# Designing a minibinder against a YopX domain protein

The binder covers an exposed β-strand and the neighbouring face of a helix on a YopX protein domain-containing protein from an Omnitrophica bacterium. The strand offers backbone hydrogen bonds, and the side chains around it form a largely nonpolar surface.

Target sequence, which may be one domain of the protein: MNWYKIEVDDGTPRGYTYVGASEESFESISNKIMLNEVIRLDDLLYKKDGEVFKWEHWDNTLIPSVYINPKNVVTIMQFKDDPLVISK

Starting minibinder, 75 residues: SNMRALNEKIREVEKYESLISIRGGMRLARKIMRRMGYSEEEIDRILRRVRRRAGGRRYIDFLELLYIFKNVLNQ

Co-folded model of the target and the binder:
Amino acid sequence: MNWYKIEVDDGTPRGYTYVGASEESFESISNKIMLNEVIRLDDLLYKKDGEVFKWEHWDNTLIPSVYINPKNVVTIMQFKDDPLVISK
Amino acid sequence: SNMRALNEKIREVEKYESLISIRGGMRLARKIMRRMGYSEEEIDRILRRVRRRAGGRRYIDFLELLYIFKNVLNQ
Repeated sequence: MNWYKIEVDDGTPRGYTYVGASEESFESISNKIMLNEVIRLDDLLYKKDGEVFKWEHWDNTLIPSVYINPKNVVTIMQFKDDPLVISK
Repeated sequence: SNMRALNEKIREVEKYESLISIRGGMRLARKIMRRMGYSEEEIDRILRRVRRRAGGRRYIDFLELLYIFKNVLNQ
């Protein structure tokens, strides 16, 4: 399981950054981005007060996943370690 | 100071495997240079030189782009 930080241009000046997991390698995800193929991140994390947290599911039907339009990707970075252990 | 910030970013990014879009990279760089007090004319001149060196690529290794900026700013 690999952890990624993907910054996207969502039309706002700030943009948005996803932090999530994938079984795909950096090479595989990067190739998809360059070929304009949709990419998926799972186990999305959110950031509060400089710390990273898991999403909580109260009914087990909500899956914290996203499909990302590759045309909107600004950066993709692969974490060396689990981001829950490192706070950035 | 400008070189210090750029060198700090290089040290951060070299710890990761990463890509950056050229379009997104230029937009981010313009925002940073404005905050640092560059005029729009200076920014345009610098970004033209960087874009020329990056070529027609949509995505580039993030570290490679940072080194292109470093080389342009040292001229």

The binder's first strand pairs with the target's, with E17, L19 and S21 bonding backbone to backbone with target Q78, I76 and V74, respectively. The alternating binder residues, Y16, S18 and I20, make packing contacts. Each round alters the current lead, the best design up to that point. All structures and all differences in binding come from computation, and none has been measured.

## Round 1: S18P and L19P

With S18P and L19P, predicted binding suffers greatly. In the lead, S18 rests on target M77 and L19 bonds to the backbone of target I76, but the variant cannot be placed reliably. Proline lacks an amide hydrogen and restricts the backbone, so two in succession probably disrupt strand pairing.

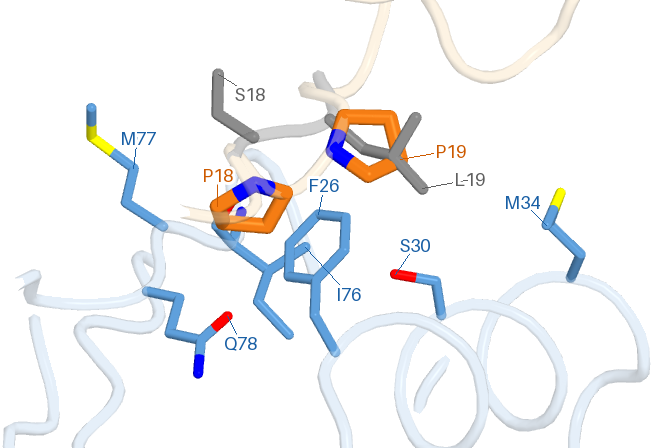
S18P and L19P overlaid on the earlier pose, with old side chains gray, new ones orange, and target residues including F26, I76 and M77 blue. Here and below, any dashes link polar atoms that lie close in one sampled model; the text goes by what most predictions agree on, which may be fewer bonds.

## Round 2: Y16W and R58H

For Y16W with R58H, the computed result is a large loss relative to the current lead. Binder Y16 lies against target M77, Q78 and F79, while R58 hydrogen-bonds to target N36 and the M34 backbone. No dependable complex emerges, and either the bulkier ring at 16 or the shorter reach at 58 could be responsible.

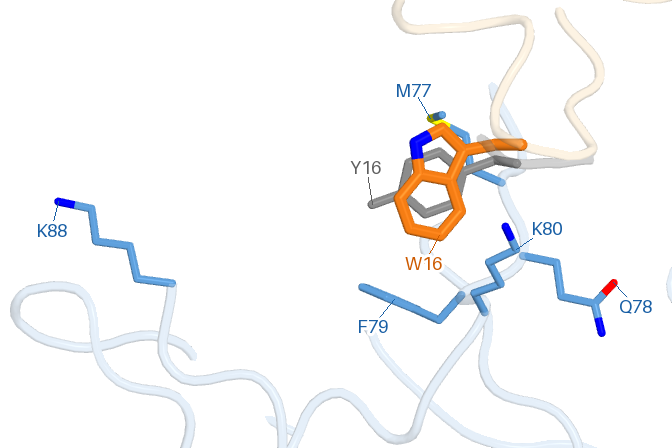
Y16W beside target M77, Q78, F79, K80 and K88.

## Round 3: V13Y and Y16L

In the V13Y and Y16L variant, modelled recognition of the target is much poorer. Binder V13 only grazes target M77, whereas Y16 packs against it and its neighbours. Losing that flat ring may matter most, although the variant's placement is uncertain and crowding at 13 is also possible.

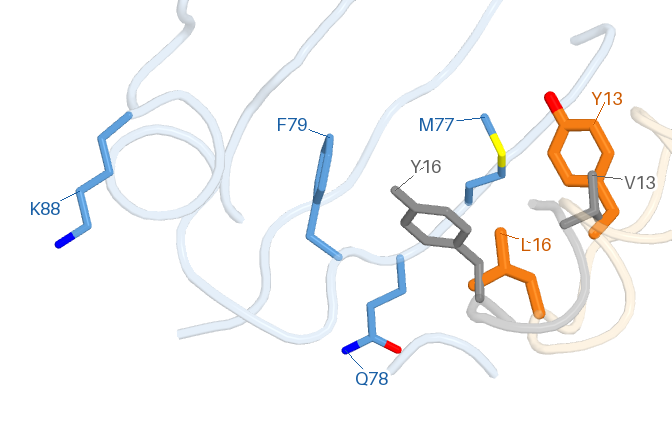
V13Y and Y16L near target M77, Q78, F79 and K88.

## Round 4: E17L, S18W and S21W

With E17L, S18W and S21W, predicted affinity appears lower than the current lead's. The original residues meet target F26, Q78, M77 and V74, and their replacements have no trustworthy modelled contacts. Two tryptophans may be hard to accommodate where serines sat along the paired strand.

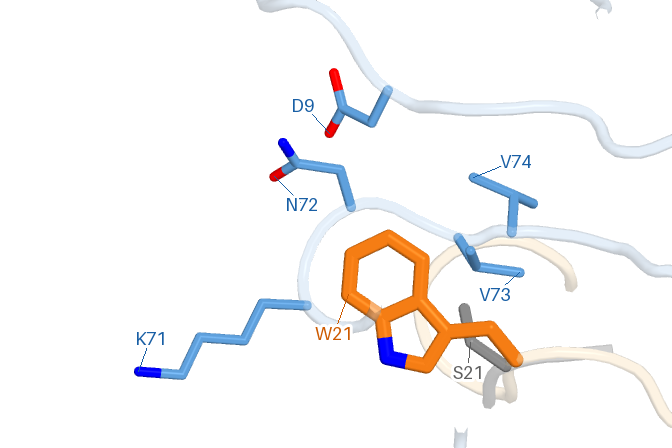
S21W overlaid on the earlier pose, near target D9, N72, V73 and V74.

## Round 5: Y59W

Y59W is predicted to be an improvement. The binder's tyrosine touches target I33 and hydrogen-bonds to the backbone of P70 and V73. Tryptophan gives up those bonds and lies against I33, M34 and V73, which suggests that covering this nonpolar patch is worth more than the hydroxyl. Elsewhere, binder E14 gains a backbone hydrogen bond to target K80, and binder R58 loses its bond to target M34. The variant becomes the current lead.

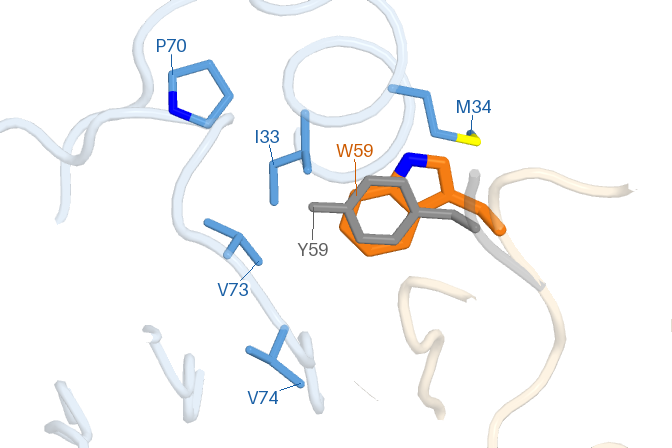
Y59W among target I33, M34, P70, V73 and V74.

## Round 6: K31R

With K31R, predicted binding is essentially unaffected. In the current lead, K31 only brushes target T12 and P13, while arginine settles against P13 and hydrogen-bonds to its backbone. The added contact brings no evident benefit, perhaps because water competes for the same groups, and the lead keeps lysine.

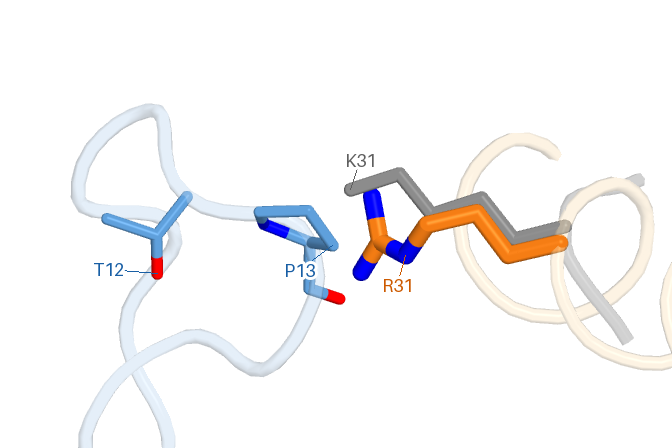
K31R next to target T12 and P13.

## Round 7: Y16H, E17D and K31R

For Y16H, E17D and K31R together, the prediction is a heavy loss, with no well-defined complex. K31R is neutral alone, which points to the strand changes. Histidine offers target M77, Q78 and F79 a smaller, more polar ring, and aspartate has less chain than glutamate to lay against target F26.

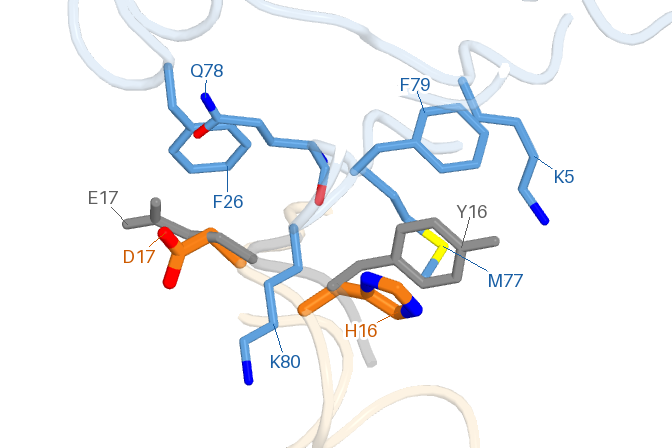
Y16H and E17D with target F26, M77, Q78 and F79.

## Round 8: Y16S

In the Y16S variant, predicted recognition is far poorer, and the binder has no reliable position. This change isolates position 16. Serine keeps a hydroxyl but removes the ring that covers target M77, Q78 and F79, implying that this packing helps anchor the binder.

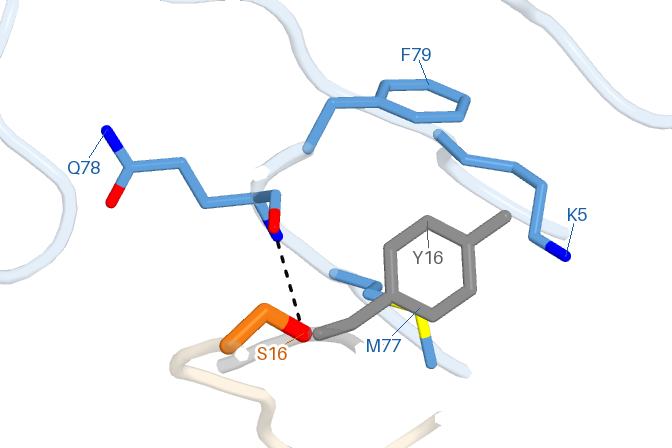
Y16S beside target K5, M77, Q78 and F79.

## Round 9: L19T, I20L and W59Y

With L19T, I20L and W59Y, computed affinity seems much lower. In the lead, L19 contacts target F26, I20 contacts V74 and T75, and W59 covers I33, M34 and V73. The variant yields no convincing arrangement. Since the starting design forms an interface with Y59, the reshaped strand side chains probably contribute to the loss.

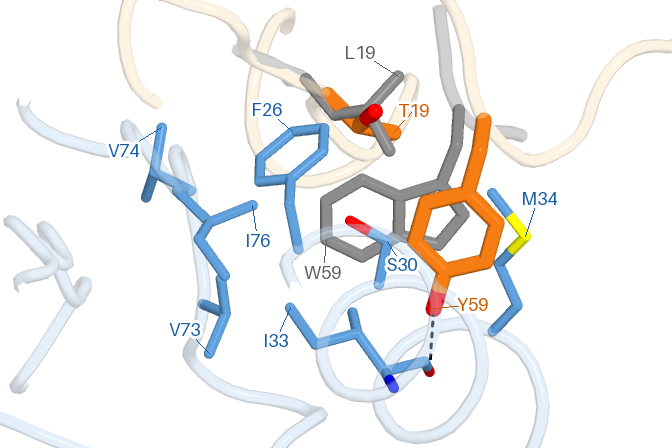
W59Y and L19T with target F26, I33, M34, V73 and I76.

## Round 10: Y16W and R58M

Y16W with R58M is expected to be a major setback, and its contacts cannot be assigned. Binder R58 has no persistent target contact in this lead, so suspicion falls on Y16W. Aromatic character alone may be insufficient against target M77, Q78 and F79, where tyrosine's size and shape seem to matter.

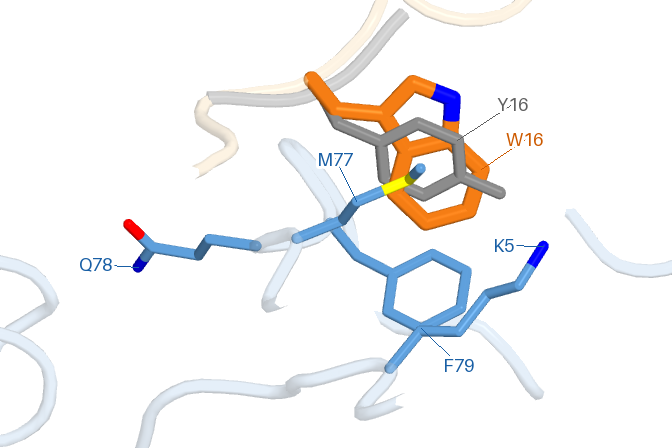
Y16W alongside target K5, M77, Q78 and F79.

## Round 11: G24W

With G24W, modelled binding suffers. The binder's glycine scarcely reaches target V74, while tryptophan presses against both V74 and D9. However, binder I20 loses its packing against V74, and binder E14 loses its bond to target K80. The large ring apparently makes its own contacts at the expense of existing ones.

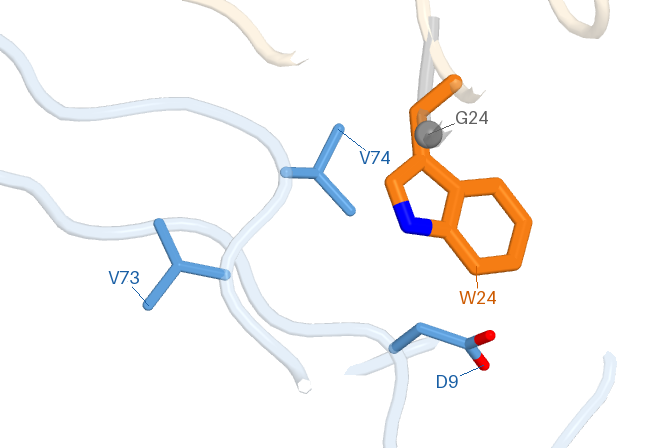
G24W near target D9, V73 and V74.

## Round 12: K15E, E17F and S18K

For K15E, E17F and S18K, the computed result is a steep loss. In the lead, K15 lightly touches target Q78 and K80, E17 meets F26 and Q78, and S18 sits against M77. The variant has no secure placement. A lysine beside nonpolar M77 could be costly, but all three changes alter charge and their effects cannot be separated.

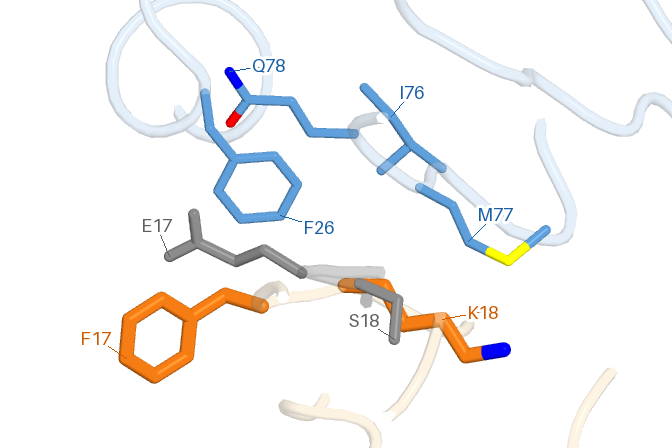
E17F and S18K with target F26, I76, M77 and Q78.

## Round 13: L19I, G24A and L63S

In the L19I, G24A and L63S variant, predicted recognition is much weaker and the bound geometry is unresolved. Isoleucine shifts the side-chain branch facing target F26, and alanine adds a methyl near target V74. Binder L63 makes no lasting target contact, so any harm from serine there might come through the binder's own fold.

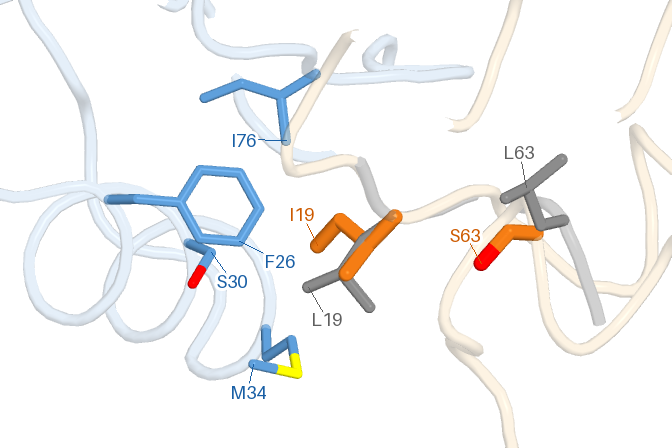
L19I and L63S, shown with target F26, S30, M34 and I76.

## Round 14: E14I, E17L and L19S

With E14I, E17L and L19S, modelled affinity appears far below the current lead's. Binder E14 normally bonds to target K80, while E17 and L19 both lean on target F26 and pair with the target strand. Serine at 19 would remove nonpolar contact, although without a credible complex this is only one possible cause.

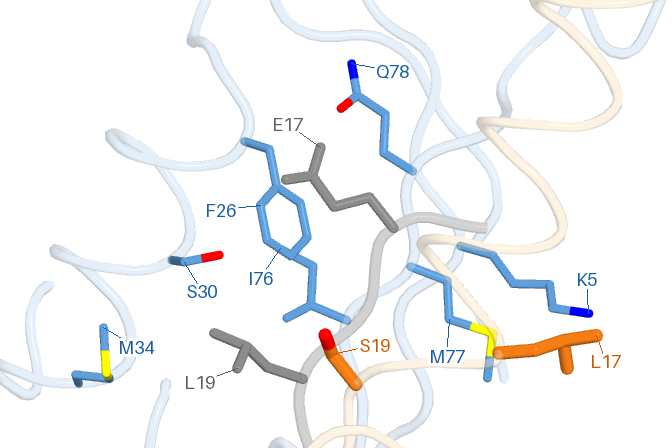
E17L and L19S overlaid on the earlier pose, near target F26, S30, I76 and Q78.

## Round 15: E14D, S18P and G25Q

The combination of E14D, S18P and G25Q is predicted to be a severe setback. The original residues contact target K80, M77 and, marginally, V74, and the variant adopts no clear binding mode. S18P also appears in round 1, making strand distortion a plausible but unisolated explanation.

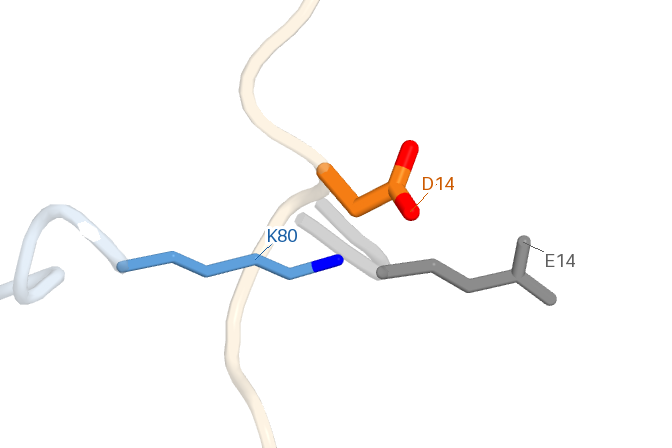
E14D beside target K80.

## Round 16: E17F and L19Y

With E17F and L19Y, predicted binding improves greatly. Both positions keep their backbone bonds. Binder F17 extends its packing from target F26 to Q78 and K80, and Y19 reaches beyond F26 to S30 and M34 on the target helix. Binder K15 also gains a backbone pairing with target K80, R58 recovers its bond to the target M34 backbone, and W59 adds contact with target V74.

Tyrosine seems long enough to span the helix face from within the paired strand. Neither change is tested alone, but the contrast with round 12 shows how differently variants containing E17F can fare. Both changes join Y59W in the current lead.

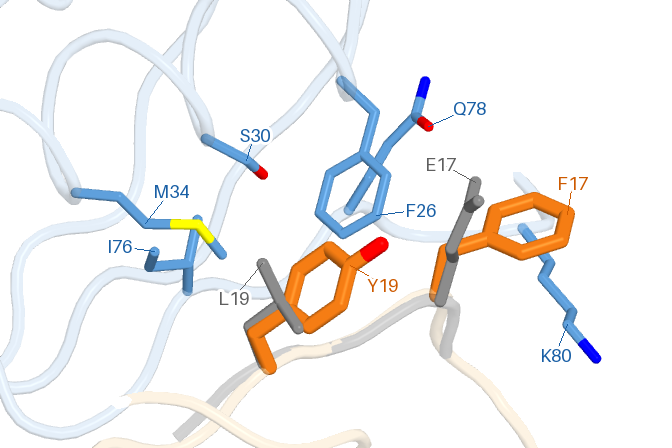
E17F and L19Y with target F26, S30, M34, I76, Q78 and K80.

## Round 17: F17T, F62Y and F69L

For F17T, F62Y and F69L, the computed result is a gain over the current lead. Binder T17 keeps the contact with target F26 and the backbone bond to Q78, but sheds phenylalanine's additional packing. Binder Y62 lies against target T75 and M77 just as F62 does, and neither residue at 69 steadily touches the target. The contacts do not explain the gain, though it indicates that position 17 needs no ring. All three changes are carried forward.

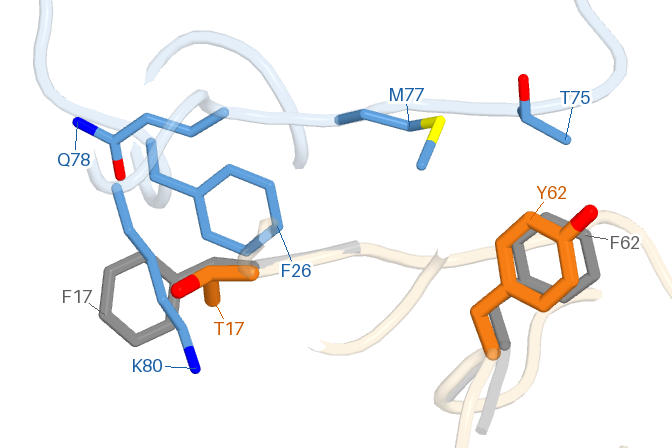
F17T and F62Y with target F26, T75, M77, Q78 and K80.

## Round 18: T17E, Y19L and W59R

In the T17E, Y19L and W59R variant, predicted recognition is far poorer. Binder E17 preserves threonine's contacts, but L19 leaves target F26, S30 and M34 and rests on I76. Binder R59 keeps target I33 and bonds to the P70 backbone, while losing M34, V73, V74 and I76. The bond from binder K15 to target K80 and the packing of binder Y16 on target K5 also disappear. Backbone pairing survives at 17 and 19, so the loss probably reflects reduced side-chain packing.

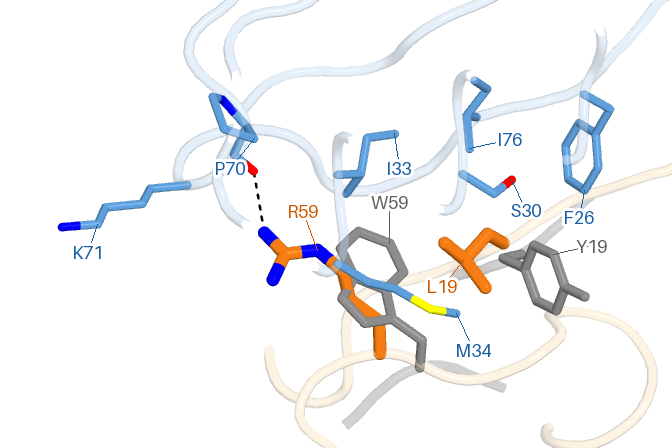
Y19L and W59R with target F26, S30, I33, M34, P70 and I76.

## The final design: E17T, L19Y, Y59W, F62Y and F69L

The best design overall comes from round 17. It is predicted to bind far better than the starting minibinder, and its interface is modelled with confidence.

Final sequence: SNMRALNEKIREVEKYTSYISIRGGMRLARKIMRRMGYSEEEIDRILRRVRRRAGGRRWIDYLELLYILKNVLNQ

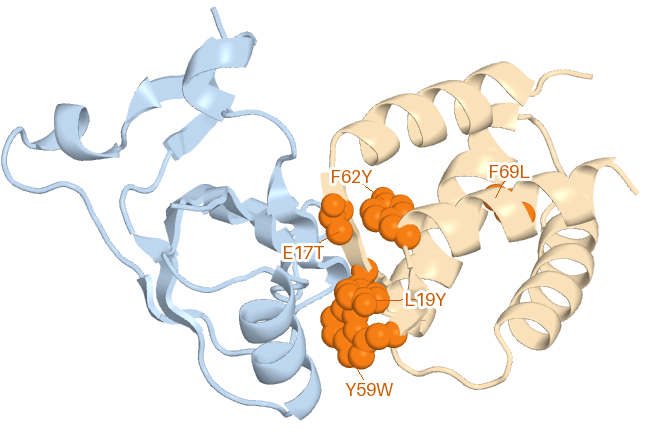
The whole final complex, with the target pale blue, the binder pale orange, and side chains that differ from the start as orange spheres.

The predictions favor a binder whose backbone at 15, 17, 19 and 21 pairs with target K80, Q78, I76 and V74, supported by aromatic side chains. The clearest preferences, each backed by a single change, are tyrosine at binder position 16, against target M77, Q78 and F79, and tryptophan at 59, over target I33, M34 and V73. Combined changes support tyrosine at 19, across target F26, S30 and M34, along with threonine at 17 and tyrosine at 62. The best design also retains a small serine at 18, isoleucine at 20 and the salt bridge from R27 to target D9, although none is tested separately.

The predictions disfavor proline in the pairing strand, replacement of Y16, and tryptophan at 24. Variants that put a smaller side chain at 19 or arginine at 59 also fare badly, always alongside other changes. Added bulk appears useful where it covers the target's nonpolar helix face and leaves the strand pairing intact.